Biochemist: The target is a DUF2642 domain-containing protein from Paenibacillus.

Target sequence: MYQSRINRLSAEISRLTDFTNQIRNDVNILQAQVSALATAPGIRDVLLARLNTSIVVETDAGAISGTLIEVGTDYVAILEPTGAIVLVPLTDINTFV

Starting minibinder: SSIMLRFARIIYEIFGPDDSNTIIRIRRVSEDTYEATLEKDGELREKFRLRYDPKTHILYIFRYLPDGREELVAVRRVRLN

Computed backbone of the complex, before any changes:
Amino acid sequence: MYQSRINRLSAEISRLTDFTNQIRNDVNILQAQVSALATAPGIRDVLLARLNTSIVVETDAGAISGTLIEVGTDYVAILEPTGAIVLVPLTDINTFV
Amino acid sequence: SSIMLRFARIIYEIFGPDDSNTIIRIRRVSEDTYEATLEKDGELREKFRLRYDPKTHILYIFRYLPDGREELVAVRRVRLN
């Protein structure tokens, strides 16, 4: 009498288990990718070595020239010779010298 | 770090994060007044006037409207330490 309900619940549990396992696998892959990024030198580490030095940053909108005064989590701050401060997202940096 | 850098970070935190390729520029216009611009892909998207009260450490942020008026859009206490 309850066998059809048990069969539907069992199928639903199996489907949820499969989704849960897929999510766990995705999390494991993402955790490995994050760990690899954390141990590899990146643009931010190179820029940190340039703090308080003259820099020219090339972006799609043009070059920004000045003193590198801060390396934030996802940006750099450049003090231009005019006294203006420019925040450039790391994703906007094509190259720098 | 300079006070202007603190203002630039505040502008970035409030107005910058939803769109990549957003460059923020801030400059001093007069003793307690600054201007900030937000550019995307080389085009001006927003312009702000910032008024700083050094006695209270409160930053008032105004957005320039298309008709030339200024609208107060944020008020922030600037922490110096």

Structural biologist: All structures and binding effects here are computed predictions, not measurements.

Biochemist: What does R25M/R27Q do to the starting binder?

Structural biologist: The variant is predicted to bind more weakly. Binder strand residue Arg25 forms a salt bridge with target Glu80 and rests against Val86. Methionine touches target Ala84 and Val86 but cannot pair charges. Gln27 keeps Arg27's contact with target Ala84, so the lost bridge is the likelier cause, though neither edit is isolated.

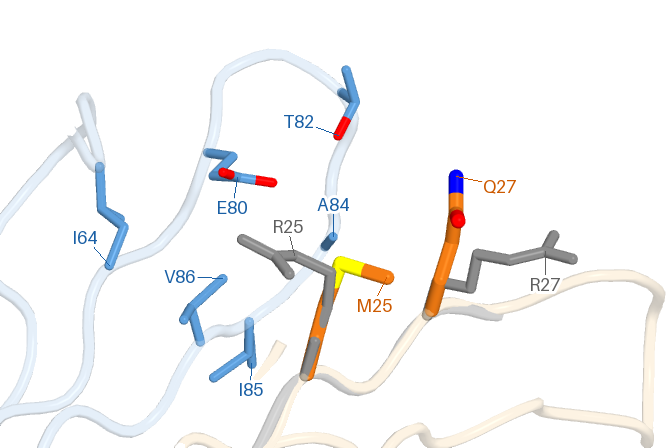
R25M/R27Q, with old side chains gray, new ones orange and target residues, including Glu80, Ala84 and Val86, blue. The close-ups each come from a single predicted structure, whose polar contacts are dashed; only those that persist from model to model count as bonds in the text.

Biochemist: What about R9Y/I23N?

Structural biologist: The calculation strongly disfavors it. Binder helix residue Arg9 originally pairs with target Glu70, while strand residue Ile23 lies against target Ile64. Losing either the charge or the hydrophobic side chain could matter, but the variant has no reliable placement to inspect.

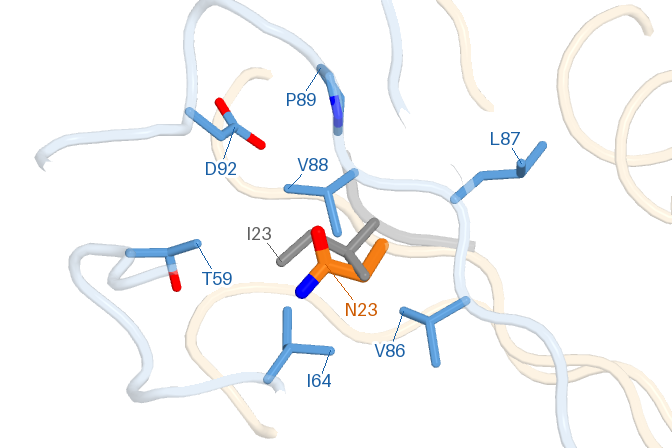
I23N near target Thr59, Ile64 and Val86.

Biochemist: And I10V/I24V?

Structural biologist: That pair is predicted to be harmless, without any gain. Binder helix position 10 makes no lasting target contact either way. Position 24 hydrogen-bonds to target Leu87 backbone to backbone, which valine also manages. The template, meaning the best design so far, remains the starting sequence.

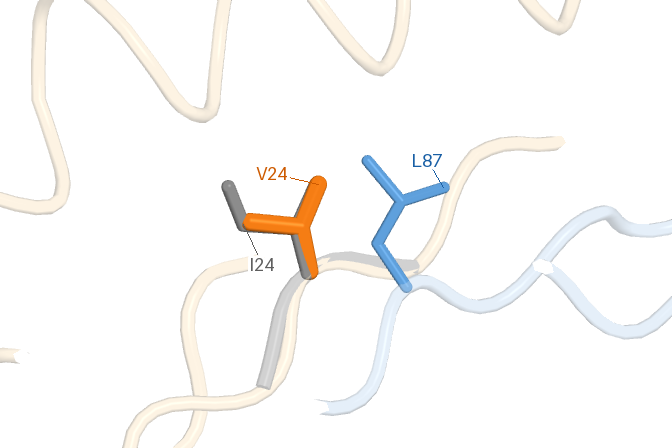
I24V beside target Leu87.

Biochemist: How does L5I/Y12W fare?

Structural biologist: Predicted binding is about unchanged. On the binder helix, Ile5 retains Leu5's contacts with target Glu70 and Ile85 but loses Ile69. Trp12, like Tyr12, hydrogen-bonds to target Asp74 and sits against Asp74, Tyr75 and Leu87, and it also reaches Pro89. Either aromatic donor seems to suit this patch, although the edits could offset each other.

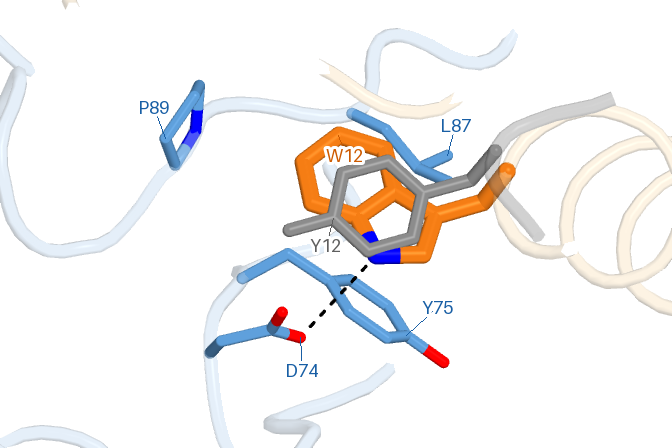
Y12W among target Asp74, Tyr75, Leu87 and Pro89.

Biochemist: What happens with D32N?

Structural biologist: It is computed to be neutral. Neither aspartate nor asparagine at this binder loop position steadily touches the target, so its charge appears unimportant.

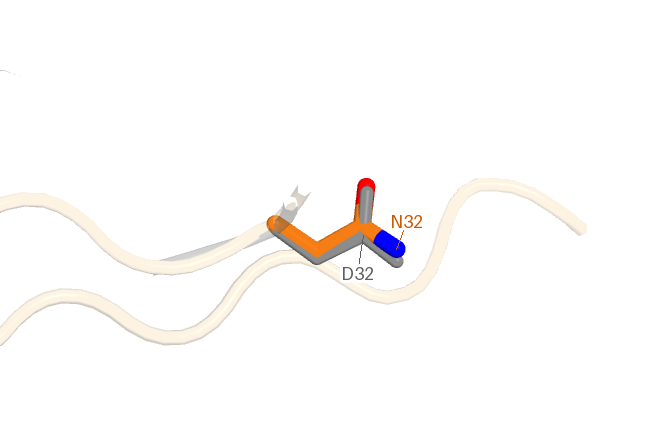
D32N, with no target residue close enough to draw.

Biochemist: And I26L?

Structural biologist: The calculation has no real preference. Leucine keeps the binder strand's backbone hydrogen bond with target Ile85 but gives up isoleucine's packing against that residue, suggesting this packing is dispensable.

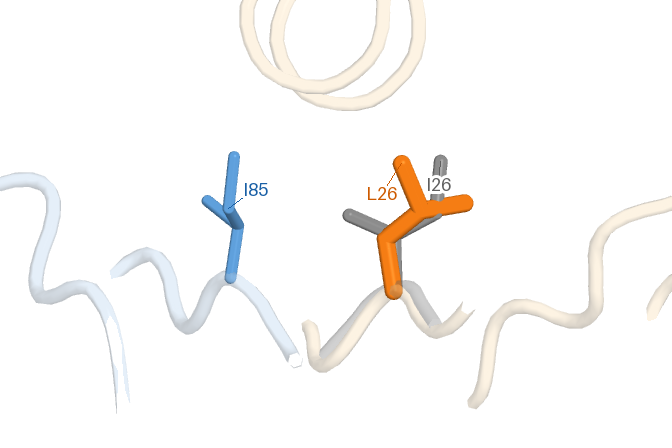
I26L beside target Ile85.

Biochemist: What does Y12I do?

Structural biologist: This edit is predicted to be harmful. Isoleucine has neither the hydroxyl that binder Tyr12 offers target Asp74 nor a ring to spread over Tyr75 and Leu87. That explanation is an inference, since the variant's binding geometry is uncertain.

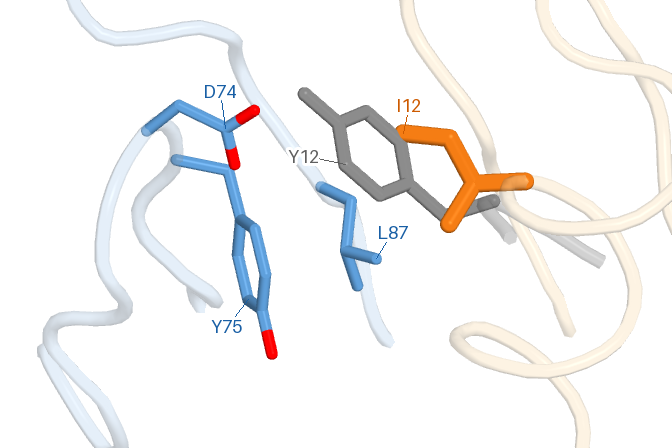
Y12I with target Asp74, Tyr75 and Leu87.

Biochemist: How about L5Y/Y12M/R25A?

Structural biologist: It is computed to be highly unfavorable, and yields no trustworthy arrangement. The edits put a bulkier group where binder Leu5 meets target Ile69, Glu70 and Ile85, and remove the partners of target Asp74 and Glu80. Any of these could contribute.

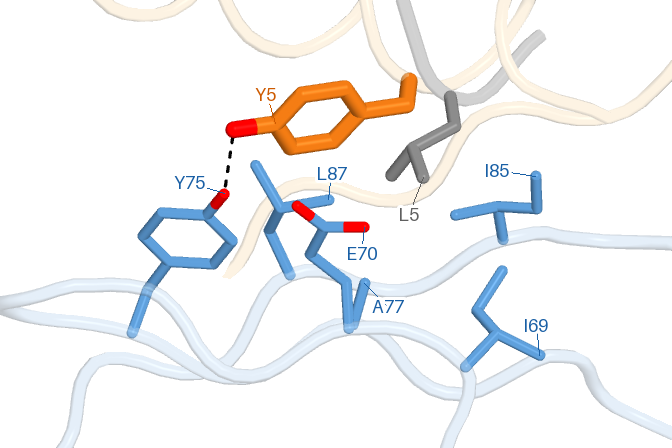
L5Y near target Ile69, Glu70 and Ile85.

Biochemist: And S20K/I24N/R25M?

Structural biologist: This variant is predicted to bind more weakly. Binder loop position 20 has no stable target contact before or after, and Asn24 preserves the backbone bond to target Leu87. Met25 again touches target Ala84 and Val86 while losing the Glu80 bridge, a recurring suspect, though asparagine's poor strand propensity may also count.

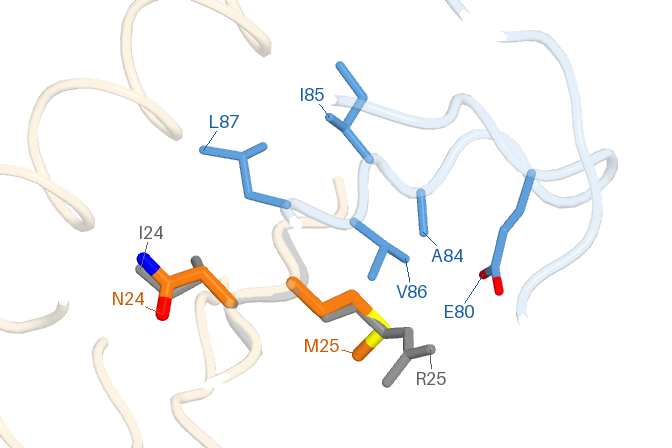
R25M/I24N near target Glu80, Val86 and Leu87, with the old binder overlaid on the new pose.

Biochemist: What about P17R?

Structural biologist: The calculation favors it. Binder loop residue Pro17 has no consistent target contact, whereas arginine forms a salt bridge with target Asp74. Its long, positive side chain apparently supplies another partner for the carboxylate that binder Tyr12 already engages. P17R enters the template.

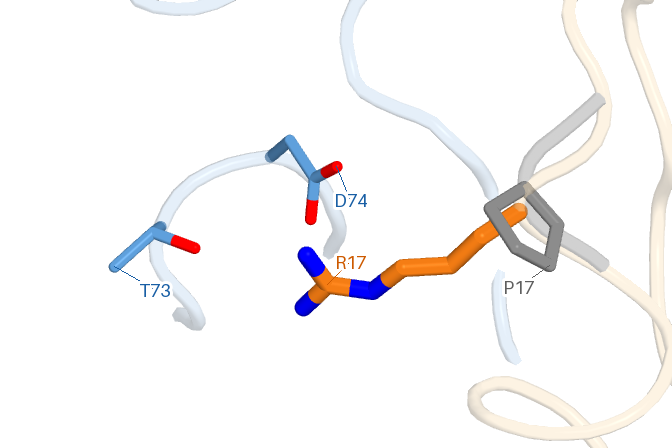
P17R near target Thr73 and Asp74.

Biochemist: How does L5I/I23Q/R25L compare with that template?

Structural biologist: It is predicted to bind much more weakly, and cannot be placed with confidence. In the template, binder Ile23 touches target Thr59 and Ile64. Glutamine makes that position polar, while Leu25 cannot bridge to target Glu80. These look likelier causes than L5I, which is tolerated alongside Y12W.

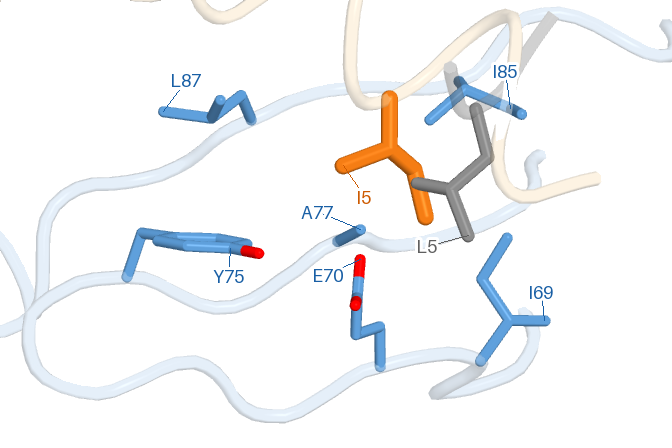
L5I near target Ile69, Glu70 and Ile85.

Biochemist: And T22L/I24S?

Structural biologist: The pair is predicted to be harmless but no better, so the template stands. Binder position 22 only grazes target Leu87, Pro89 and Asp92 with either side chain. Ser24 maintains the backbone bond to target Leu87, which needs no hydrophobic side chain.

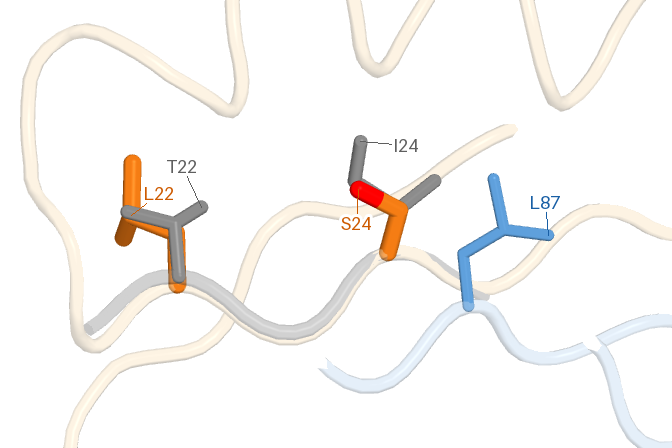
T22L/I24S with target Leu87.

Biochemist: What does I24T do?

Structural biologist: It is computed to be favorable and joins the template. The backbone bond to target Leu87 persists, and binder Ile23 loses its contact with target Thr59, so the contacts don't explain the gain. Perhaps threonine helps by combining valine's strand-friendly branching with serine's polarity.

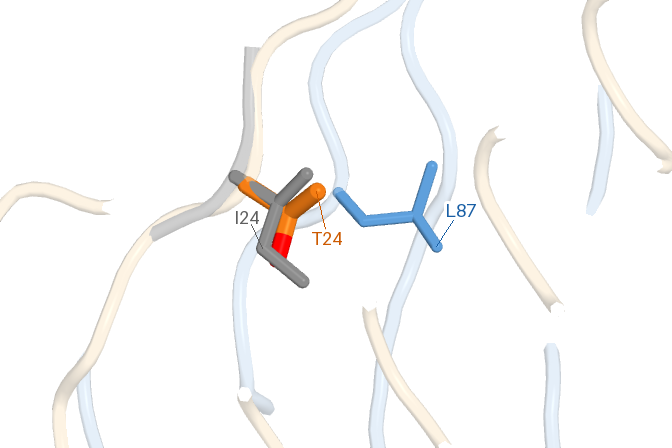
I24T beside target Leu87.

Biochemist: What about D18G/V75I?

Structural biologist: Together they are predicted to be helpful, and both carry forward. Neither binder position, 18 in a loop or 75 in a strand, steadily contacts the target. Elsewhere, binder Asn21 and Thr22 gain backbone hydrogen bonds to target Asp92, while Asn21 loses its hydrogen bond to target Thr91 and its packing against Asp92. Glycine might let the loop settle differently, but neither edit is tested alone.

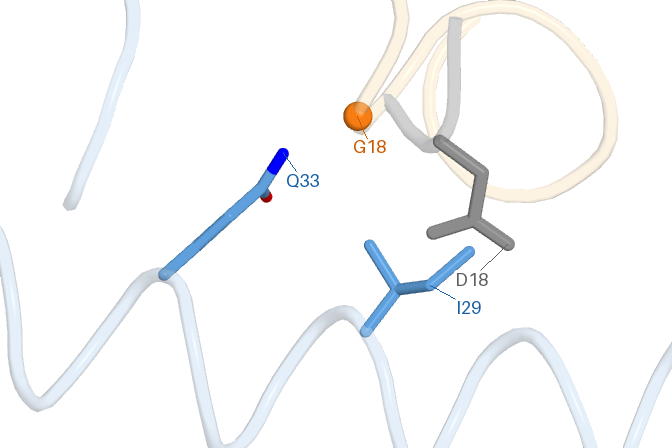
D18G with target Ile29 and Gln33, the old binder superimposed on the new pose.

Biochemist: How does T24V/T56E fare?

Structural biologist: It is disfavored by the calculation. Binder Val24 keeps the backbone bond to target Leu87, loop position 56 still has no regular target partner, and binder Asn21 regains packing against target Asp92. Losing threonine's hydroxyl may matter, but so may the added charge, and the contacts don't settle it.

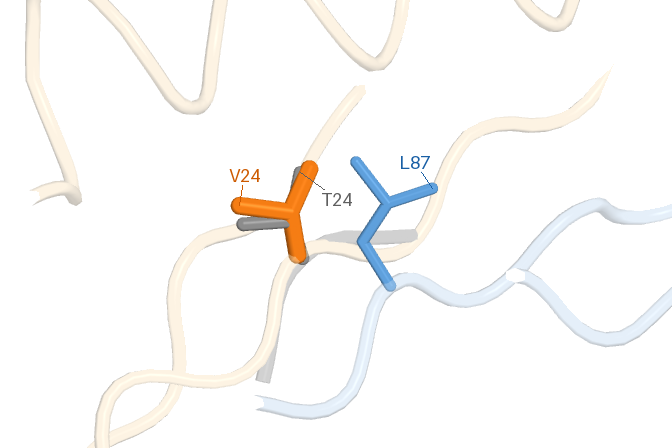
T24V beside target Leu87.

Biochemist: And N21G/T24V/L38F?

Structural biologist: That combination is predicted to be very harmful. Yet binder positions 21 and 24 retain their backbone bonds to target Asp92 and Leu87, and binder Ile23 regains target Thr59. Binder strand position 38 makes no persistent target contact either way. The interface offers no clear cause, though a looser loop, the lost threonine or phenylalanine crowding the fold might contribute.

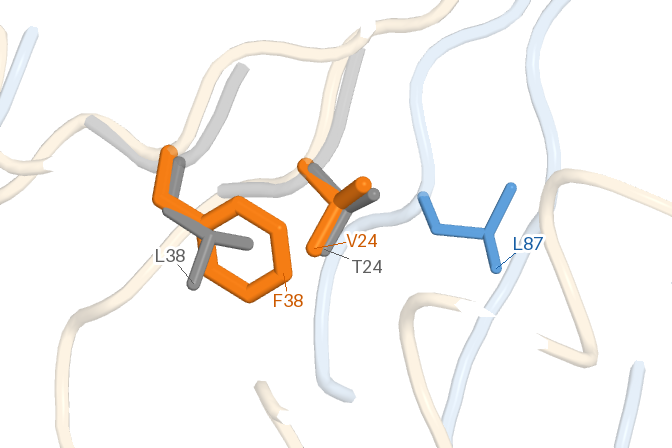
T24V/L38F with target Leu87.

Biochemist: What happens with I26L/E43R/R77P?

Structural biologist: This variant is predicted to bind more tightly and becomes the template. Binder Leu26 again keeps the backbone bond to target Ile85 while shedding the packing. Binder strand positions 43 and 77 have no sustained target contact before or after. I26L alone is neutral in the starting design, which points to the other edits or the combination, but the contacts leave the gain unexplained.

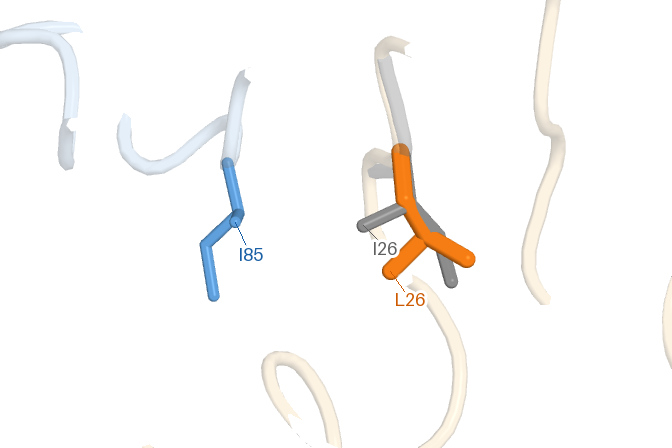
I26L next to target Ile85.

Biochemist: Which design is best overall?

Structural biologist: The one carrying P17R/D18G/I24T/I26L/E43R/V75I/R77P. It is predicted to bind much more tightly than the start, with a confidently modelled interface.

Its sequence: SSIMLRFARIIYEIFGRGDSNTITRLRRVSEDTYEATLEKDGRLREKFRLRYDPKTHILYIFRYLPDGREELVAIRPVRLN

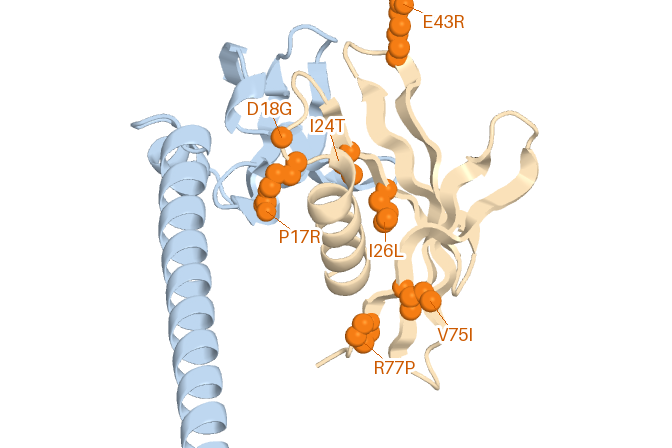
The final complex, target pale blue and binder pale orange, with side chains that differ from the start as orange spheres.

Biochemist: So what does this target want from a binder?

Structural biologist: The predictions favor a strand that pairs with the target's own, through backbone bonds from binder positions 24 and 26 to target Leu87 and Ile85. Threonine is preferred at 24, while isoleucine or leucine serves at 26. Binder Asn21 and Thr22 add backbone bonds to target Asp92.

Alongside, the binder helix covers a largely hydrophobic surface, with Leu5 and Ala8 on target Ile85 and an aromatic hydrogen-bond donor at 12 meeting target Asp74, Tyr75 and Leu87. Binder arginines at 9, 17 and 25 complement target Glu70, Asp74 and Glu80, respectively.

The calculations disfavor swapping the binder's ring at 12 for isoleucine. They also argue against removing Arg9 or Arg25, making Ile23 polar or replacing Thr24 with valine, although those warnings rest on variants with several edits.